# Side-chain replacements in a minibinder for a bacterial STAS domain protein

The starting design is a 77-residue minibinder that lays two helices against a largely helical face of its target, a bacterial STAS domain-containing protein. All structures and binding effects described here come from computation, not experiment.

Target sequence: MKALSYGEITDGGLSVFQSVARLDDDNRLVLTFEGAIRIDNPYRYLSSYLDELARVLPQHPITSTVMDFVKMRFCNSNGFYVIMDIVDAVYNLVPGRVTVRRILDDDWQHETLPILLNLNEEHVAARTTFEDVKET

Starting binder sequence: MSAERIRRFRQVEAKLRALIERIERALADPDLTPEERARLERKRADARELFDDVTAQLAAAERRSGRGGGRDDDRRR

Binder helix 1 runs across target Y81, M84, F80 and I115, with salt bridges to target D85, D88 and E111. Helix 2 lies by target F74, S77 and F80 and reaches D105 and D107. Each trial replaces binder residues in the working design, meaning the best one so far.

## V12L and K15W

In helix 1, V12 rests against target F80 and I115, while K15 grazes E111 and I115. Are V12L and K15W a good idea or a bad one for binding?

A bad idea: predicted binding drops. L12 keeps the valine's partners and W15 meets target I115, but binder R8 loses I115 and binder F9 loses F80. The added bulk may displace these neighbors.

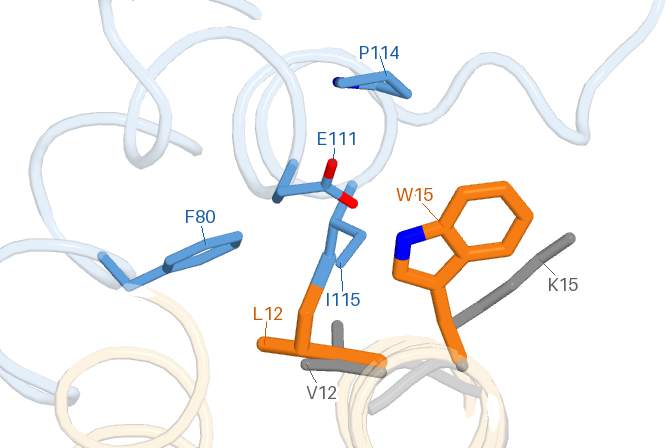
V12L and K15W near target F80, E111, P114 and I115, with old side chains gray, new ones orange and target residues blue. In every panel, a dashed line is a polar contact in that particular model; a bond that most other predictions lack is treated as absent in the text.

## K43H and D53E

In helix 2, K43 forms a salt bridge with target D107, and D53 brushes N76 and S77. Does the K43H, D53E variant outperform the working design?

No, it is predicted to underperform. Its placement on the target is uncertain, so contacts cannot explain the decline.

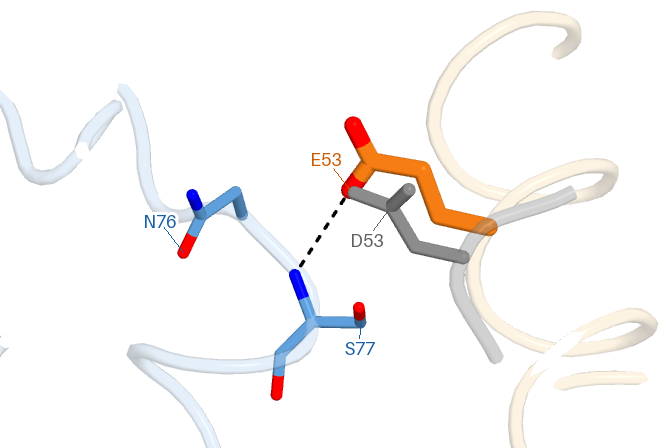
D53E beside target N76 and S77.

## Q57D and R75W

Q57, in helix 2, touches target S77 and hydrogen-bonds to N78; R75, in the tail loop, has no lasting partner. True or false: would Q57D with R75W cost some binding?

False; the design gains predicted binding, and both replacements are kept. D57 hydrogen-bonds to target S77, W75 lies against D40, N41, P42, Y43, N78 and Y81, and binder R76 reaches target D40, N78 and Y81. The broad indole ring may anchor the tail, though either replacement could contribute.

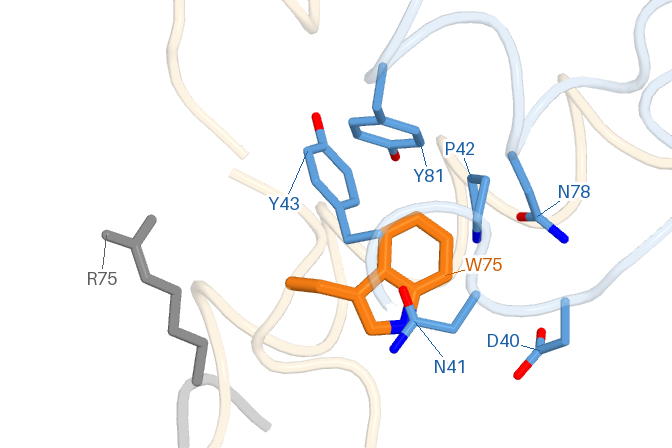
R75W among target D40, N41, P42, Y43, N78 and Y81.

## Q11R and K43L

Q11, in helix 1, now touches target I115 and hydrogen-bonds to N120, while K43 pairs with D107. Are Q11R and K43L worth it?

Probably, yes. A gain in binding is predicted, and both carry forward. R11 forms a salt bridge with target E121 and a hydrogen bond with N118, and L43 nestles against D107, W108 and E111. The binder shifts, and its R39 takes over the bridge to D107. That charge pairing thus survives while leucine adds nonpolar contact, a plausible part of the gain.

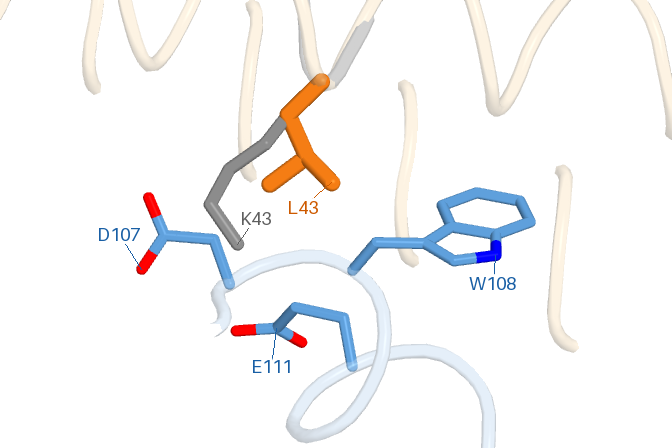
K43L against target D107, W108 and E111.

## R8L and L50F

R8, in helix 1, touches target M84 and N118, pairs with D88 and hydrogen-bonds to the L116 backbone. L50, in helix 2, contacts target S77, F80 and W108. Are R8L and L50F bad news for binding?

Yes, very bad news in the prediction. No reliable bound arrangement emerges, so the cause is unclear, although leucine cannot supply arginine's polar bonds and phenylalanine may crowd its site.

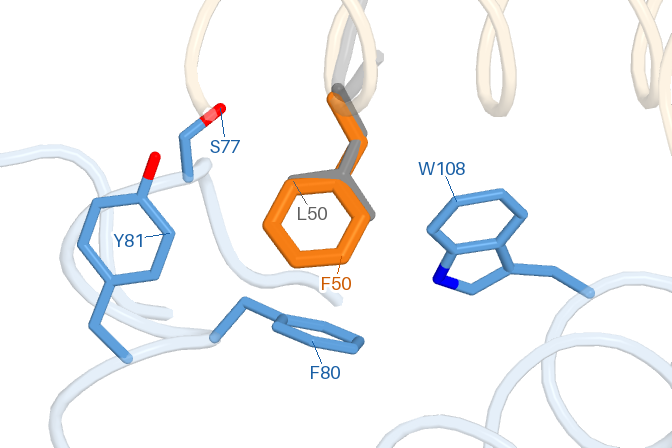
L50F near target S77, F80, Y81 and W108.

## K15E and D53E

K15 now leans on target I115, and D53 touches and hydrogen-bonds to S77. K15E with D53E: good idea or bad?

Neither, really. Predicted binding holds steady, and neither is adopted here. E15 keeps target I115 and adds a hydrogen bond to N120. E53 still touches S77 but trades that hydrogen bond for a backbone one to Y81. The effects may be small or may cancel.

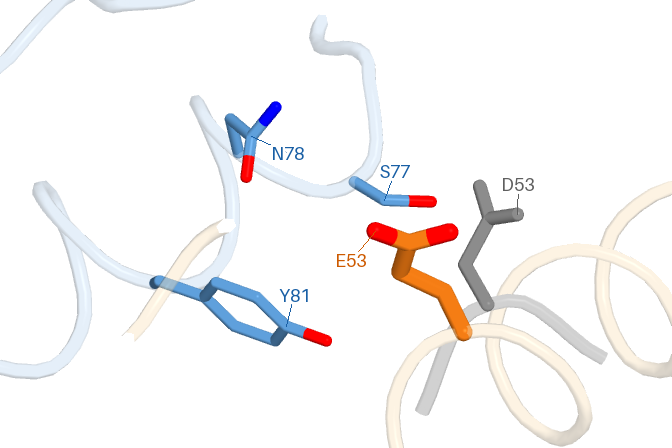
D53E near target S77, N78 and Y81.

## R5K and L43A

R5, in helix 1, hydrogen-bonds to target Y43 and pairs with D85; L43 sits against D107, W108 and E111. Does the R5K, L43A variant outperform the working design?

No, its predicted binding is far weaker. K5 keeps the D85 bridge and touches target Y81 and M84, but loses Y43. A43 has no persistent contact, and the binder shifts, breaking its R39 bridge to target D107. Alanine is probably too short to support this end of helix 2.

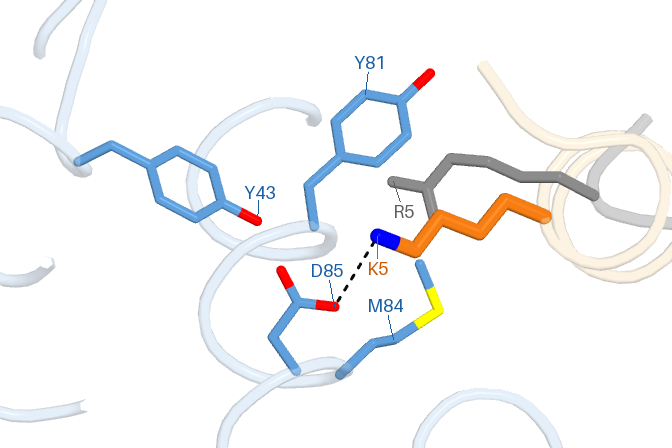
R5K near target Y43, Y81, M84 and D85.

## R39K and L43A

R39, in helix 2, pairs with target D107, which L43 also touches along with W108 and E111. True or false: would R39K with L43A cost binding?

True, a large loss is predicted. Neither new side chain holds on to the target, and the binder shifts again. L43A is common to this trial and the previous one, making it the likelier cause, though it is never tested alone.

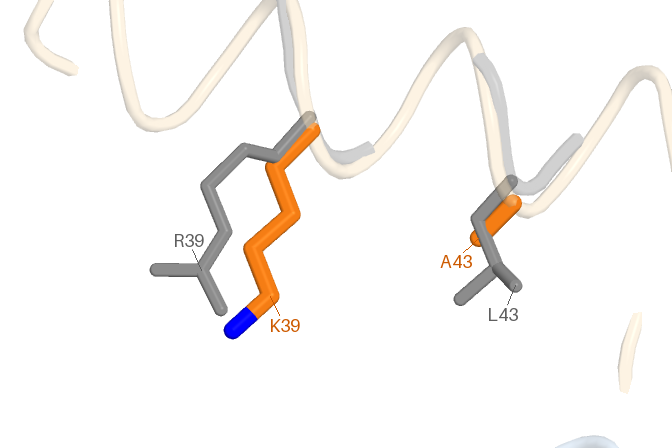
L43A and R39K, with no target residue near enough to be drawn.

## F9L and L16N

In helix 1, F9 lies against target Y81 and M84, and L16 against I115. Are F9L and L16N worth making?

Probably not; binding is predicted to fall sharply. The variant cannot be placed with confidence, so any explanation is tentative, but both replacements remove hydrophobic surface facing nonpolar target side chains.

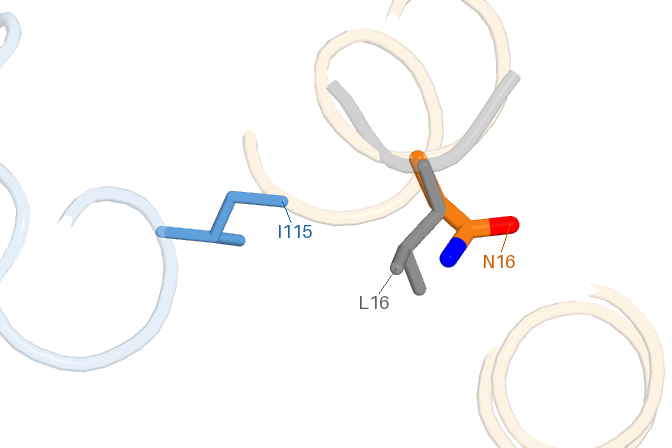
L16N beside target I115.

## R8T and D57S

R8 engages target M84, D88, L116 and N118, while D57 now touches and hydrogen-bonds to Y81. Are R8T and D57S bad news?

Yes, modelled binding is much weaker. T8 retains only target M84, and S57 bonds to S77 instead of Y81. The binder shifts, and its R5 and R39 lose their bonds to target Y43 and D107. Threonine probably lacks both the reach and the charge that position 8 needs.

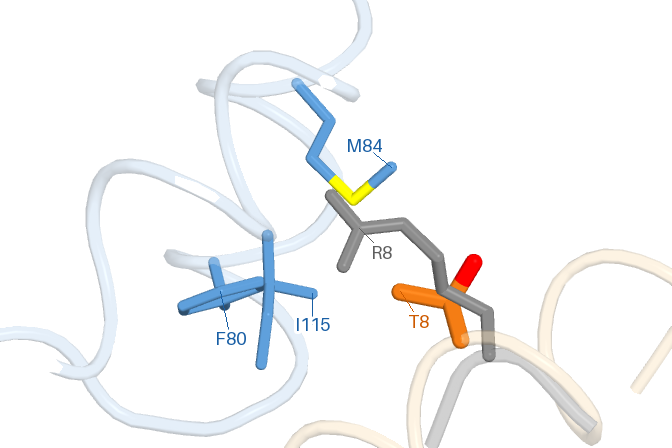
R8T near target F80, M84 and I115.

## K15E and A47N

K15 rests on target I115, and A47, in helix 2, only skims W108. Is K15E with A47N a good idea or a bad one?

A good idea: predicted affinity rises, and both join the working design. E15 keeps target I115 and bonds to N120, while N47 touches and hydrogen-bonds to T112. Binder V12 gains target F80, although helix 2 contacts with W108 are lost. K15E made no net difference alongside D53E, so the new amide may matter more, unless D53E masked a benefit.

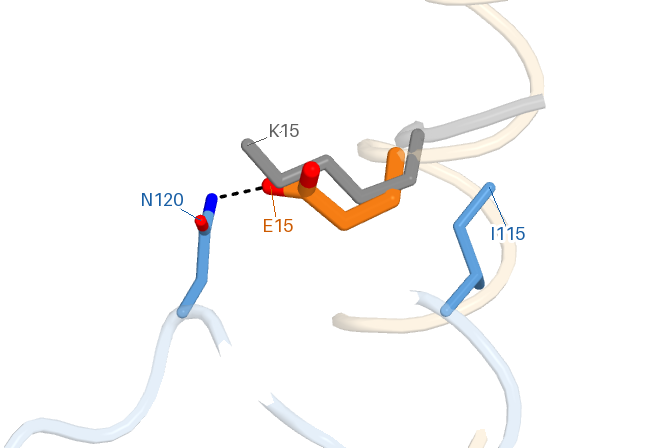
K15E beside target I115 and N120.

## L50M and D53E

L50 touches target S77 and F80, and D53 hydrogen-bonds to S77. Does the L50M, D53E variant outperform the working design?

No, it falls far behind in predicted binding. M50 keeps the leucine's partners, and E53 touches target S77 without the hydrogen bond. That bond also vanished in the neutral K15E, D53E trial, so the contacts do not fully explain this loss.

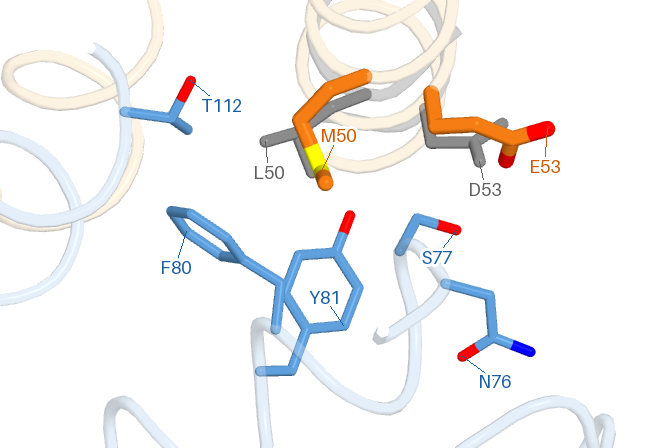
L50M and D53E near target N76, S77, F80, Y81 and T112.

## L19I and V54F

L19, in helix 1, contacts target E111 and I115; V54, in helix 2, touches Y81 and makes a backbone hydrogen bond to it. True or false: would L19I with V54F cost binding?

True, and the predicted cost is large. I19 keeps the same partners and F54 spreads over target F80, Y81 and M84, but binder N47 loses its hydrogen bond to T112. The larger ring may disturb how helix 2 sits; touching more residues need not mean fitting better.

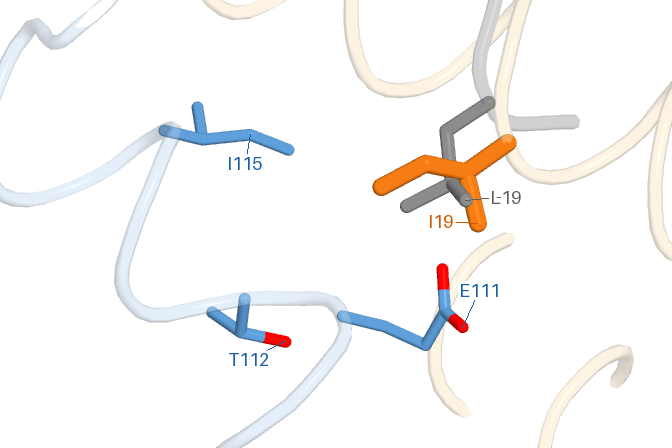
L19I near target E111, T112 and I115.

## L16V and E49L

L16 leans on target I115, while E49, in helix 2, scarcely reaches S77. Are L16V and E49L worth it?

Not for binding; no real change is expected, and neither is kept. V16 still meets target I115 and L49 stays peripheral, suggesting that both positions have some latitude.

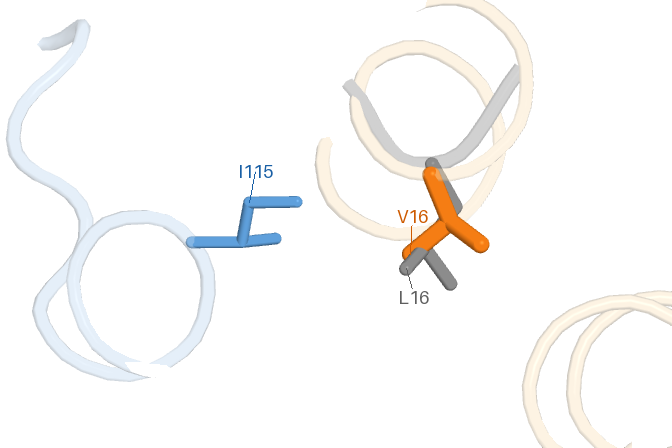
L16V beside target I115.

## V12S and L43F

V12 sits against target F80 and I115, and L43 against D107 and E111. Are V12S and L43F bad news for binding?

Yes, a steep drop is predicted. S12 makes only glancing contact with target F80, M84 and I115, while F43 keeps the leucine's partners. A small polar serine probably leaves this hydrophobic site underfilled, though the phenylalanine may also fit poorly.

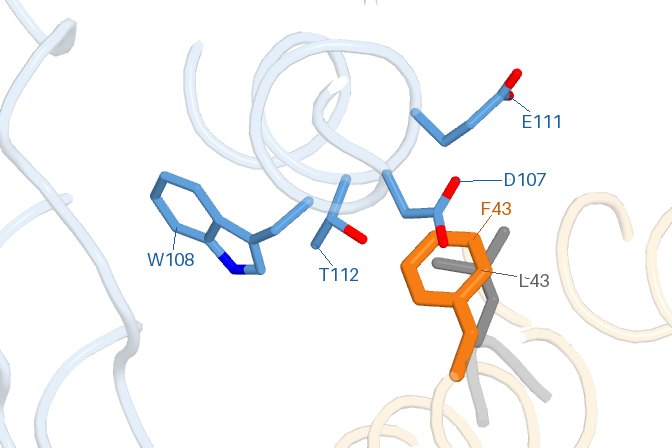
L43F near target D107, W108, E111 and T112.

## R5L and D53N

R5 bonds to target Y43 and D85, and D53 to S77. R5L with D53N: good idea or bad?

Bad; computed binding drops. L5 has no stable partner, whereas N53 preserves the bond to target S77 and adds a backbone hydrogen bond to Y81. Losing the arginine's polar interactions is the likelier cause.

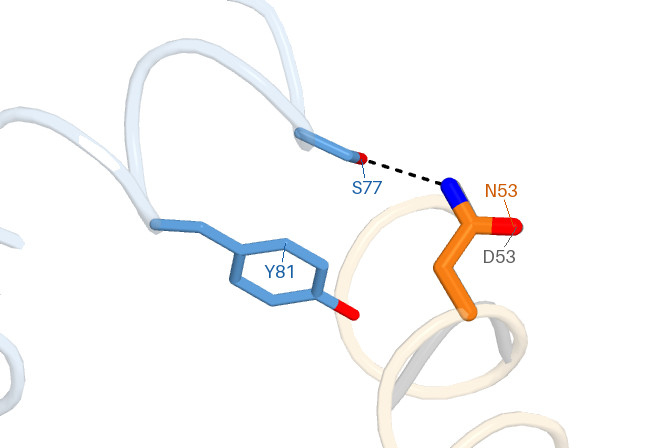
D53N beside target S77 and Y81.

## R8L and L16V

R8 touches target M84 and N118 and bonds to D88 and the L116 backbone; L16 touches I115. Does the R8L, L16V variant outperform the working design?

No, it is predicted to bind far less well. L8 still touches target M84 and N118 but loses the polar bonds, and V16 keeps I115. Since L16V was tolerated alongside E49L, the evidence points to R8L, in line with the earlier losses at position 8.

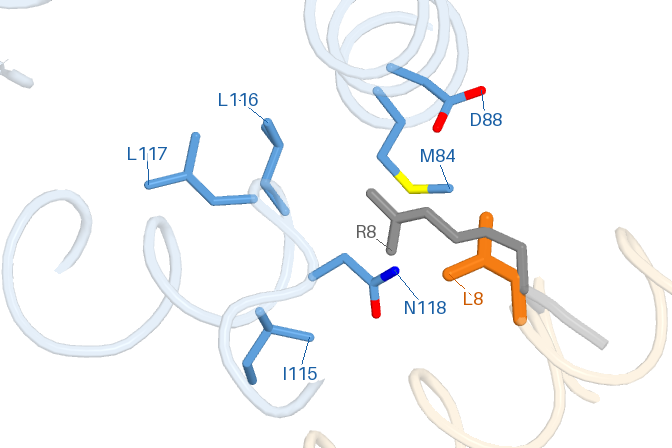
R8L among target M84, D88, I115, L116, L117 and N118.

## R11Y and D57L

R11 touches target N120 and forms a salt bridge with E121, while D57 hydrogen-bonds to Y81. True or false: would R11Y with D57L cost binding?

True, much predicted binding is lost. Y11 retains only target N120, L57 touches Y81 without a hydrogen bond, and binder E15 loses its hold on N120. Nonpolar contact seems a poor substitute for these polar links.

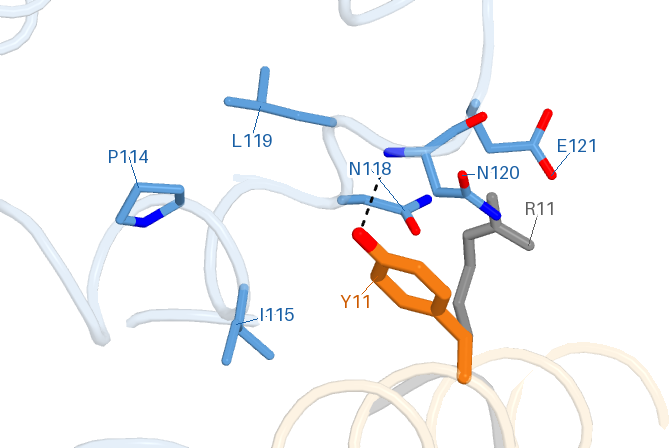
R11Y near target I115, N118, N120 and E121.

## The final design and what the target wants

The best design comes from the K15E, A47N trial and carries Q11R, K15E, K43L, A47N, Q57D and R75W. Its modelled interface is confident, and its predicted binding is far better than the starting design's.

Final binder sequence: MSAERIRRFRRVEAELRALIERIERALADPDLTPEERARLERLRADNRELFDDVTADLAAAERRSGRGGGRDDDWRR

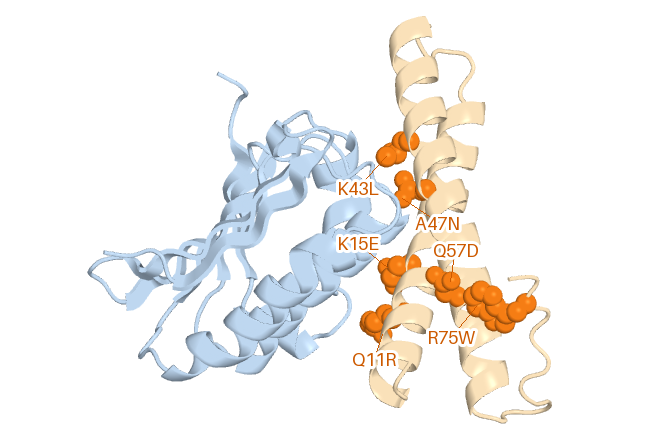
The final complex, with the target pale blue, the binder pale orange and side chains that differ from the start as orange spheres.

The predictions favor a snug hydrophobic center. Binder F9, V12, L16, L19 and L50 cover target F80, Y81, M84 and I115, and a medium-sized leucine suits position 43, against target D107 and E111. Positions 16 and 49 appear more forgiving. W75 arrives with a predicted gain, but its contacts are absent from the final interface, so its role is uncertain.

Around that center, the predictions favor arginines facing the target's acids: binder R8 with D88, the best-supported case, then R5 with D85, R11 with E121 and R39 with D107, plus the untested R22 with E111. Hydrogen bonds complete the rim, from binder E15 to target N120, N47 to T112, D53 to S77 and D57 to Y81.

Because replacements come in pairs, individual preferences remain inferences. Still, the predictions argue against giving up the arginines, shrinking position 43 to alanine, putting polar side chains at 12 or 16, and adding aromatic bulk at 15, 43, 50 or 54.